Q: A methionine sits on a strand in the binding site of this target, a HicB family antitoxin from a type II toxin-antitoxin system of Blautia obeum. What suits the surface around it?

The target sequence is: MNYCIVMKYSAKENCYIVTVPDLPGCMADGNTPNEAYENIKIVMEEYIETAHMEGRKIPEPSFGNEL

The starting nanobody is: QVQLQESGGGLVQAGGSLRLSCAASGRTFSISTMGWFRQAPGKEREFVATVTWRVGTTVYADFVKGRFTLSRDNAKNMVYLQMNSLKPEDTAVYYCGALTLEREDDEVRFRYYWGQGTQVTVSS

In silico complex, binder last:
């Protein structure tokens, strides 16, 4: 998959939050950067599968393409 | 498994407000994120807002433009969607959705669960 992810550290909860700008509502967290990254990969797969089963169109990657 | 029950929908005039509620029951300890999607007749279901359960970080769809506010009450396993400045194009069935983290045979899985939906109708 060619979607950019955005990871942010939450000092309040001492954890990492990951979102996927091109997949609205797709997000995960983890206690370490690696855990958060592994979780968002799994969540993206489930998000996309659910959208396909519901007949929803998945946007093409566009966020961060200029990088 | 998690069950979701929405409430608070109804008929309102343009410019008005509604507050939607969603109650989670079942294995609520497994909830990772919770939020709202909506579906208008003849359209695809679209994202409205979601919140991470542990941290409380909220994300909104662009069309919200500050009109809706998502809040949570972890003690009661509830999320609320305060919808202000409603427009006719906000007319839709609003579905509560939850993403859970589930462990089966030492494997981590994420699952989406949906409520039955609550109708919001905004008249002009």
């Amino acid at each position: 998959m060619n979607y950019c992810i955005v990871m942010k550290y939450s000092a309040k909860e001492n954890c990492y939050i990951v979102t996927v700008p091109d997949l609205p509502g797709c997000m995960a967290d983890g206690n370490t950067p690696n855990e958060a990254y592994e979780n968002i990969k799994i969540v993206m797969e489930e998000y996309i599968e659910t959208a396909h089963m519901e007949g929803r169109k998945i946007p093409e990657p566009s966020f961060g393409n200029e990088l | 498994q998690v069950q979701l029950q929405e409430s608070g929908g109804g008929l309102v005039q343009a410019g008005g407000s509604l507050r939607l509620s969603c109650a989670a029951s079942g294995r609520t300890f497994s909830i990772s994120t919770m939020g709202w999607f909506r579906q208008a007749p003849g359209k695809e279901r679209e994202f409205v807002a979601t919140v991470t359960w542990r941290v409380g970080t909220t994300v909104y769809a662009d069309f919200v433009k500050g009109r809706f506010t998502l809040s949570r009450d972890n003690a009661k396993n509830m999320v609320y969607l305060q919808m202000n400045s409603l427009k006719p194009e906000d007319t839709a069935v609003y579905y509560c959705g939850a993403l859970t983290l589930e462990r089966e045979d030492d494997e981590v899985r994420f699952r989406y669960y949906w409520g039955q939906g609550t109708q919001v109708t905004v008249s002009s």

A: All structures and binding effects here come from computation, not measurement. Numbering runs sequentially along each chain, without an antibody scheme. Each round makes replacements in the working design, the best nanobody so far.

Q: Binder Val59 in CDR2 rests on that methionine, target Met27, and Tyr112 in CDR3 lies against target Glu46, Tyr47 and Thr50. Do V59I and Y112L leave the target bound more firmly?

A: No, less firmly, by prediction. No reliable pose emerges, so contacts cannot show which replacement is responsible.

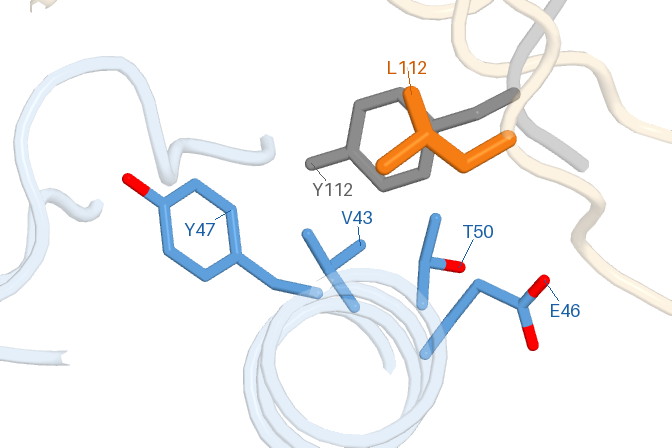
Y112L is shown with the old side chain gray, the new one orange, and target Val43, Glu46, Tyr47 and Thr50 blue. In every panel, a dashed line is a polar contact in that particular model; the discussion ignores those that don't recur across predictions.

Q: In CDR2, Thr50 touches target Gly25 and Met27, and Val55 touches target Glu13, Cys15 and Ile17. Do T50K and V55L tighten or loosen the modelled complex?

A: They loosen it, leaving its geometry uncertain. Burying a charged lysine beside methionine may be costly.

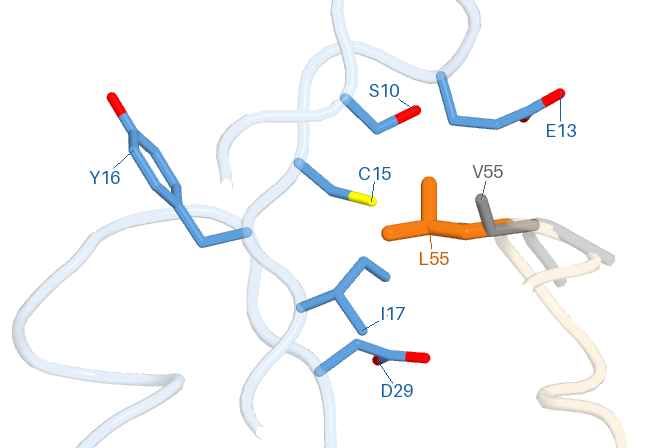
V55L is overlaid on the earlier pose, near target Glu13, Cys15 and Ile17.

Q: Binder Phe110 meets target Asn39, Ile42 and Val43, along the helix from where binder Tyr112 sits. How do F110Y and Y112I affect the bound state?

A: It is predicted to be destabilised, with no dependable structure to explain why.

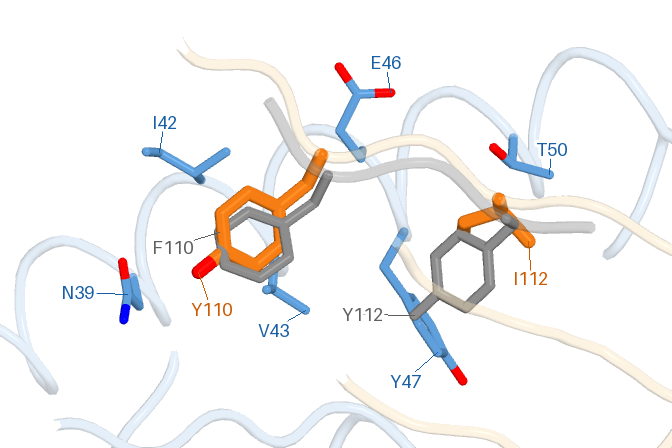
F110Y and Y112I appear with target Ile42, Val43, Glu46 and Tyr47.

Q: Arg111 in CDR3 only grazes target Glu46. Is R111Y likely to hurt the interaction?

A: Yes, the model suggests so. The pose is unresolved, but arginine's positive charge may help near that acidic residue even without close contact.

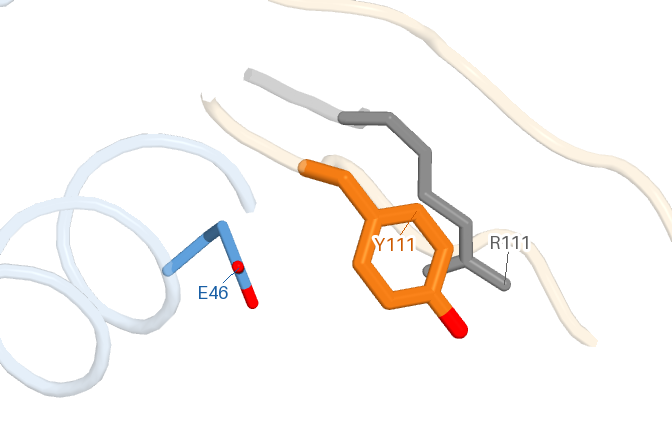
R111Y is shown beside target Glu46.

Q: Do V55K, F110H and Y112W, changing those same strand and helix contacts together, leave the target held more firmly?

A: No, the predicted hold is weaker. The binder cannot be placed reliably, so the three effects stay entangled.

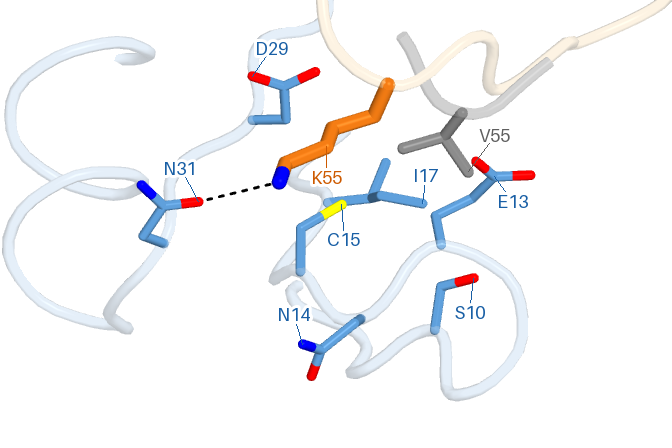
V55K appears among target Glu13, Cys15, Ile17 and Asp29.

Q: Leu99 in CDR3 leans on target Val43. Does L99S tighten or loosen the complex?

A: It loosens the modelled complex. No trustworthy pose results, though small, polar serine would plausibly lose a hydrophobic contact.

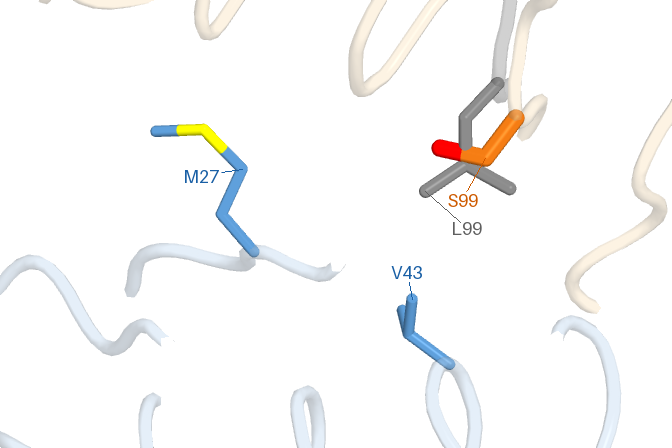
L99S is shown with target Met27 and Val43.

Q: Ser32 in CDR1 has no steady partner, and binder Val55 still meets target Glu13, Cys15 and Ile17. What do S32Y and V55Y do to the bound state?

A: It is greatly stabilised in the prediction, and both enter the working design. Binder Tyr32 lies on target Ala28 and hydrogen-bonds to the backbone and side chain of Asp29. Binder Tyr55 meets target Cys15, Asp29 and Gly30. Binder Thr52 also bonds to Asp29, while framework Glu44 loses its contacts. Tyrosine's reach probably helps engage this strand, though the round isolates neither replacement.

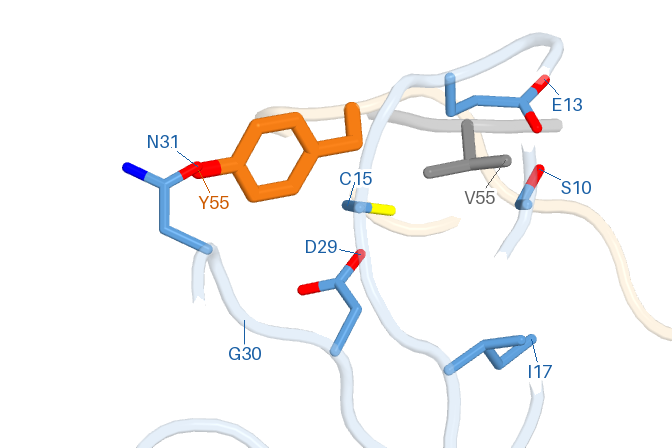
V55Y appears with target Cys15, Asp29 and Gly30.

Q: Binder Thr52 touches target Met27 and Asp29, binder Thr57 touches target Ile17 and Met27, and binder Tyr112 remains on the helix. Are T52F, T57I and Y112Q likely to hurt?

A: No, they are predicted to help, and all are kept. Phe52 gives up a hydrogen bond but spreads across target Ile17, Met27, Ala28 and Asp29. Ile57 meets target Glu13 and Ile17. Gln112 touches target Glu46 and Thr50, its backbone bonding to Glu46, and framework Glu44 regains target Lys57. Fuller coverage of the hydrophobic strand face may contribute.

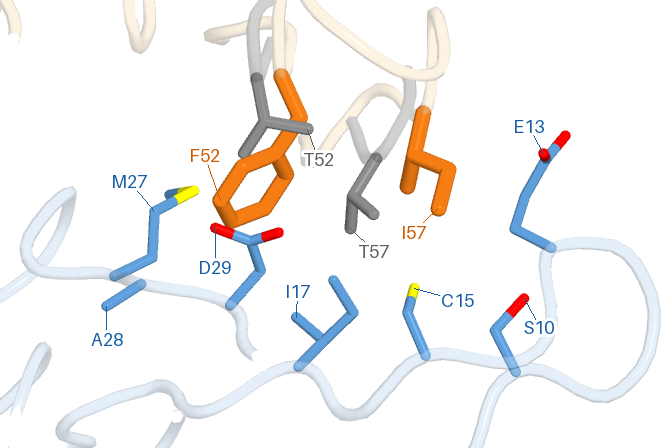
T57I and T52F are shown with target Glu13, Ile17, Met27 and Asp29.

Q: Binder Tyr32 bonds to target Asp29, while Arg54 in CDR2 just brushes target Asp29 and Asn31. Is binding firmer with Y32S and R54N?

A: No, it is computed to be less firm. Ser32 scarcely reaches Asp29, and Asn54 has no lasting contact. Losing the tyrosine's hydrogen bonds is a likely cause, although a positive charge disappears too.

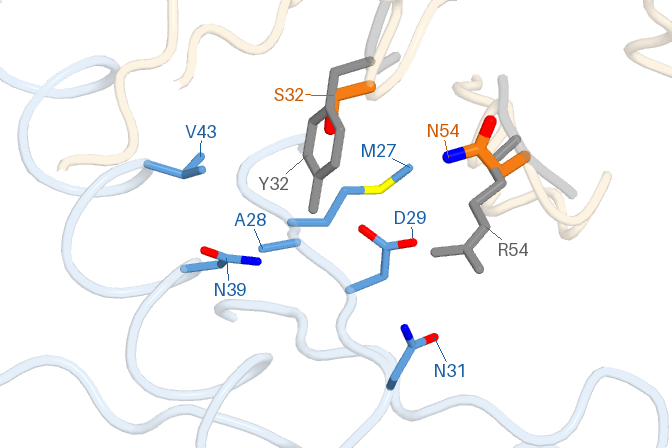
Y32S and R54N appear with target Ala28, Asp29 and Asn31.

Q: Binder Phe52 covers the strand patch around target Met27, and binder Phe110 sits on target Ile42 and Val43. Do F52Y and F110Y tighten or loosen the complex?

A: They loosen it greatly in the model, and the binder docks differently. Tyr52 now meets target Gly25, Tyr47 and Arg56, and Tyr110 meets target Glu49, Thr50 and Met53. Perhaps one or both original sites cannot accommodate a buried hydroxyl.

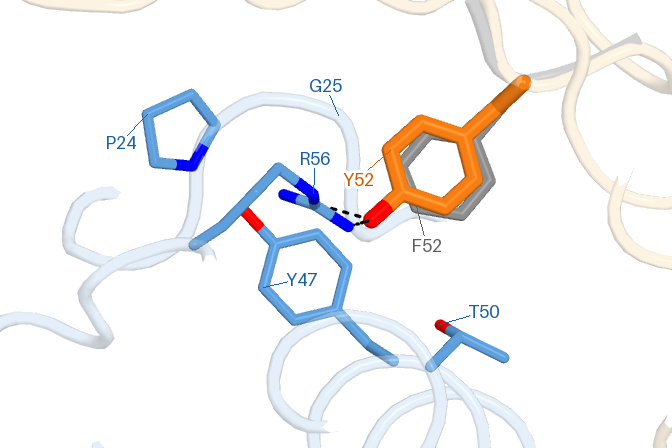
F52Y is shown in superposition, with target Gly25, Tyr47 and Arg56.

Q: How does R54K alone affect the bound state, given that arginine's light contact with target Asp29 and Asn31?

A: The predicted state is about as stable as before, so arginine stays. Lys54 forms a salt bridge with Asp29, but may simply supply the attraction arginine already offers.

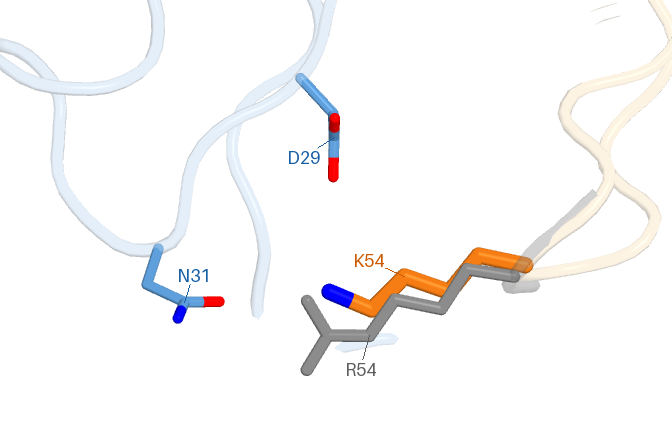
R54K appears beside target Asp29 and Asn31.

Q: Binder Tyr55 touches target Glu13 and Cys15 and bonds to Asp29, while binder Leu99 and Phe110 share target Val43. Are Y55V, L99N and F110N likely to hurt?

A: Yes, weaker binding is expected. Val55 loses Asp29, Asn99 has no steady partner, and Asn110 meets target Val43 and Glu46 but leaves Ile42. Binder Gln112 also loses Glu46. Polar amides probably suit this hydrophobic stretch of helix poorly.

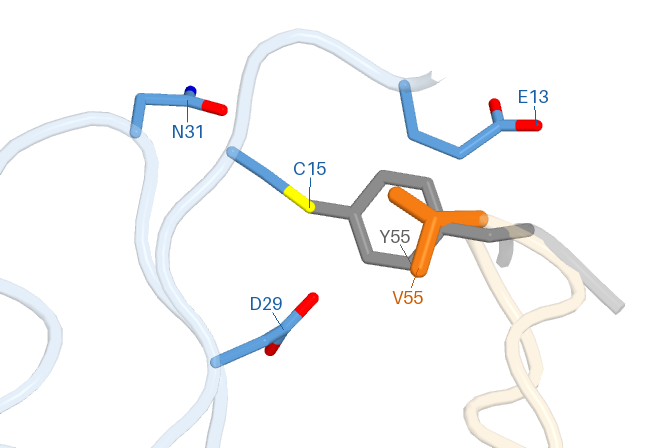
Y55V is shown with target Glu13, Cys15 and Asp29.

Q: Binder Thr50 rests on target Met27, and binder Leu99 on target Val43. Do T50L and L99S give a firmer hold?

A: No, a less firm one is predicted. Leu50 adds target Gly25, but Ser99 leaves Val43, and binder Phe110 slips off target Ile42. Since L99S alone also fares worse, serine is the likelier cause.

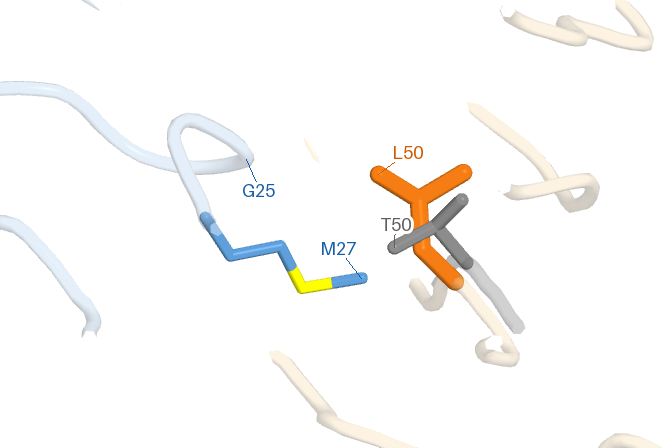
T50L appears with target Gly25 and Met27.

Q: Does Y55T, replacing the ring that touches target Glu13, Cys15 and Asp29, tighten or loosen the complex?

A: It tightens the modelled complex and joins the working design. Thr55 touches only Glu13, so contacts don't explain the gain. With binder Phe52 and Ile57 nearby, a small polar residue may fit more comfortably.

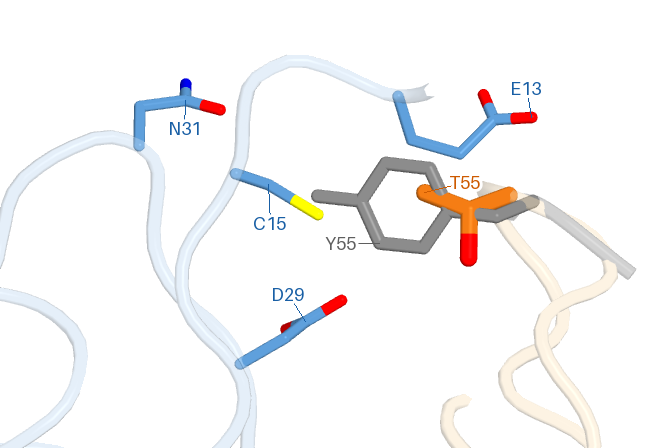
Y55T is shown with target Glu13, Cys15 and Asp29.

Q: Leu101 in CDR3 has no steady contact, and binder Gln112 meets target Glu46 and Thr50. What is the impact of L101P and Q112Y?

A: The computed bound state is destabilised. Tyr112 keeps the backbone bond and adds target Tyr47, while Pro101 makes no steady contact. Binder Phe110 loses target Asn39, and binder Arg45 loses its packing against target Arg56. Proline might distort the loop, but the effects aren't separated.

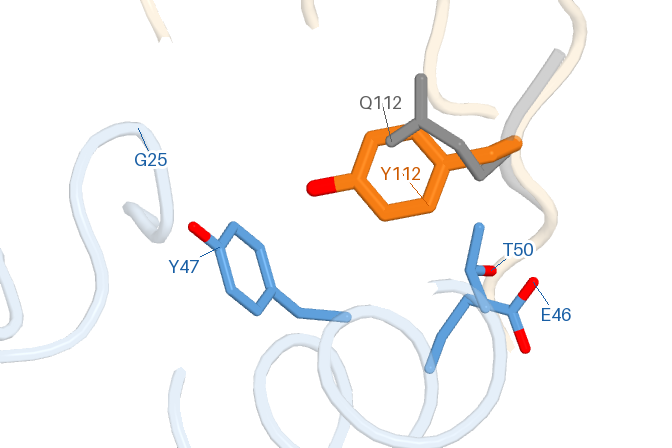
Q112Y appears with target Glu46, Tyr47 and Thr50.

Q: Binder Phe52 spans target Ile17, Met27, Ala28 and Asp29. Is F52G likely to hurt?

A: Yes, severely, according to the prediction. Gly52 hardly reaches Met27. As a lone replacement, this strongly suggests that the ring's packing supports the interface.

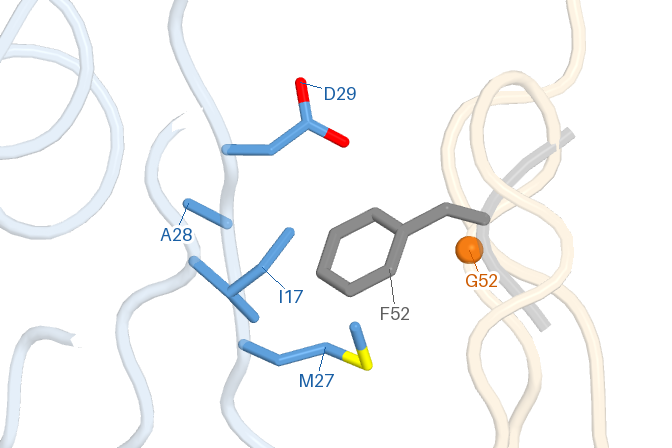
F52G is shown with target Ile17, Met27, Ala28 and Asp29.

Q: Binder Tyr32 lies on target Ala28 and bonds to Asp29, and binder Leu99 touches target Val43. Do Y32F and L99I leave the target more firmly bound?

A: No, far less firmly in the model. Phe32 touches Ala28 and Val43 but loses the Asp29 bonds, Ile99 only skims Val43, and framework Trp114 loses its bond to target Glu54. The missing hydroxyl probably matters, and isoleucine's different branching may too.

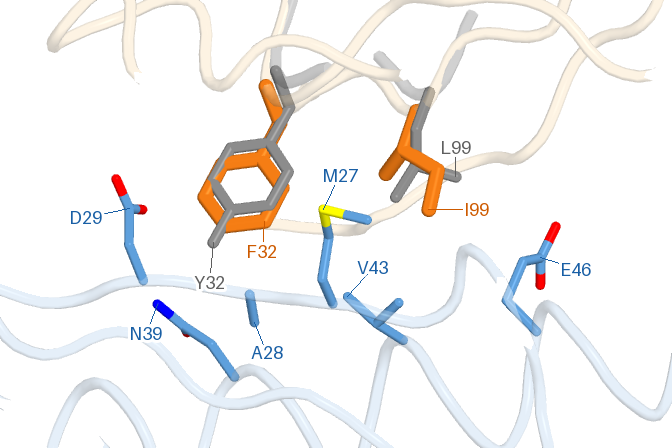
Y32F and L99I appear with target Ala28, Asp29 and Val43.

Q: Binder Tyr32, Thr50 and Phe52 together cover the target strand from Met27 to Asp29. Do Y32V, T50D and F52D tighten or loosen the complex?

A: They greatly loosen the predicted complex, and no credible pose remains. Presumably, removing both rings sacrifices packing, while the aspartates put negative charge beside hydrophobic Met27 and acidic Asp29.

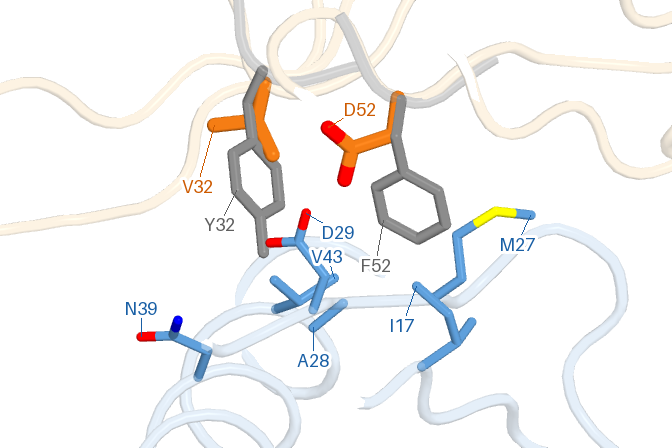
Y32V and F52D are overlaid on the earlier pose, near target Ile17, Met27 and Asp29.

Q: Which design comes out best overall?

A: The one carrying S32Y, T52F, V55T, T57I and Y112Q. It has a confidently modelled interface and is predicted to bind far better than the start.

Its sequence is: QVQLQESGGGLVQAGGSLRLSCAASGRTFSIYTMGWFRQAPGKEREFVATVFWRTGITVYADFVKGRFTLSRDNAKNMVYLQMNSLKPEDTAVYYCGALTLEREDDEVRFRQYWGQGTQVTVSS

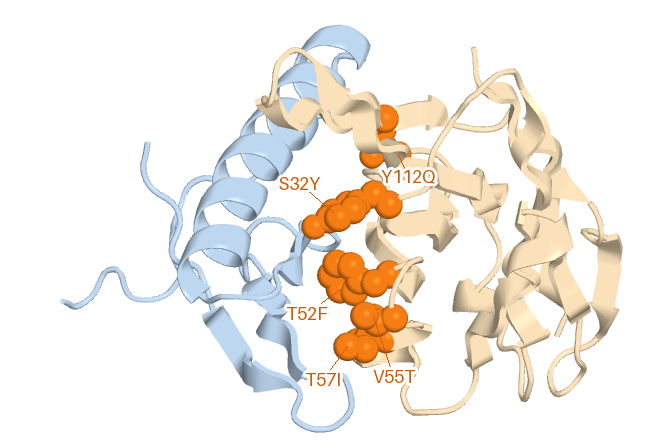
The whole final complex has the target pale blue and the binder pale orange, with side chains that differ from the start as orange spheres.

Q: What does this target want from a binder?

A: On the strands, the predictions favour phenylalanine at binder position 52, covering target Ile17 and Met27, and tyrosine at 32, bonding to target Asp29. Binder Thr50, Ile57 and Val59 surround that patch. Threonine beats tyrosine at 55 in this setting, and either arginine or lysine serves at 54.

Along the helix, they favour hydrophobic binder Leu99 and Phe110 around target Val43, with binder Gln112 against target Glu46, though glutamine is never tested alone. Framework Arg45 and Trp114 pair with target Glu54, and framework Phe47 covers target Pro24, Gly25 and Met27.

The predictions argue against removing the ring at 52, putting a small polar residue at 99, or exchanging binder Arg111 for tyrosine. Combined replacements also caution against charges facing target Met27, losing the hydroxyl at binder position 32, and adding hydroxyls to the rings at 52 and 110.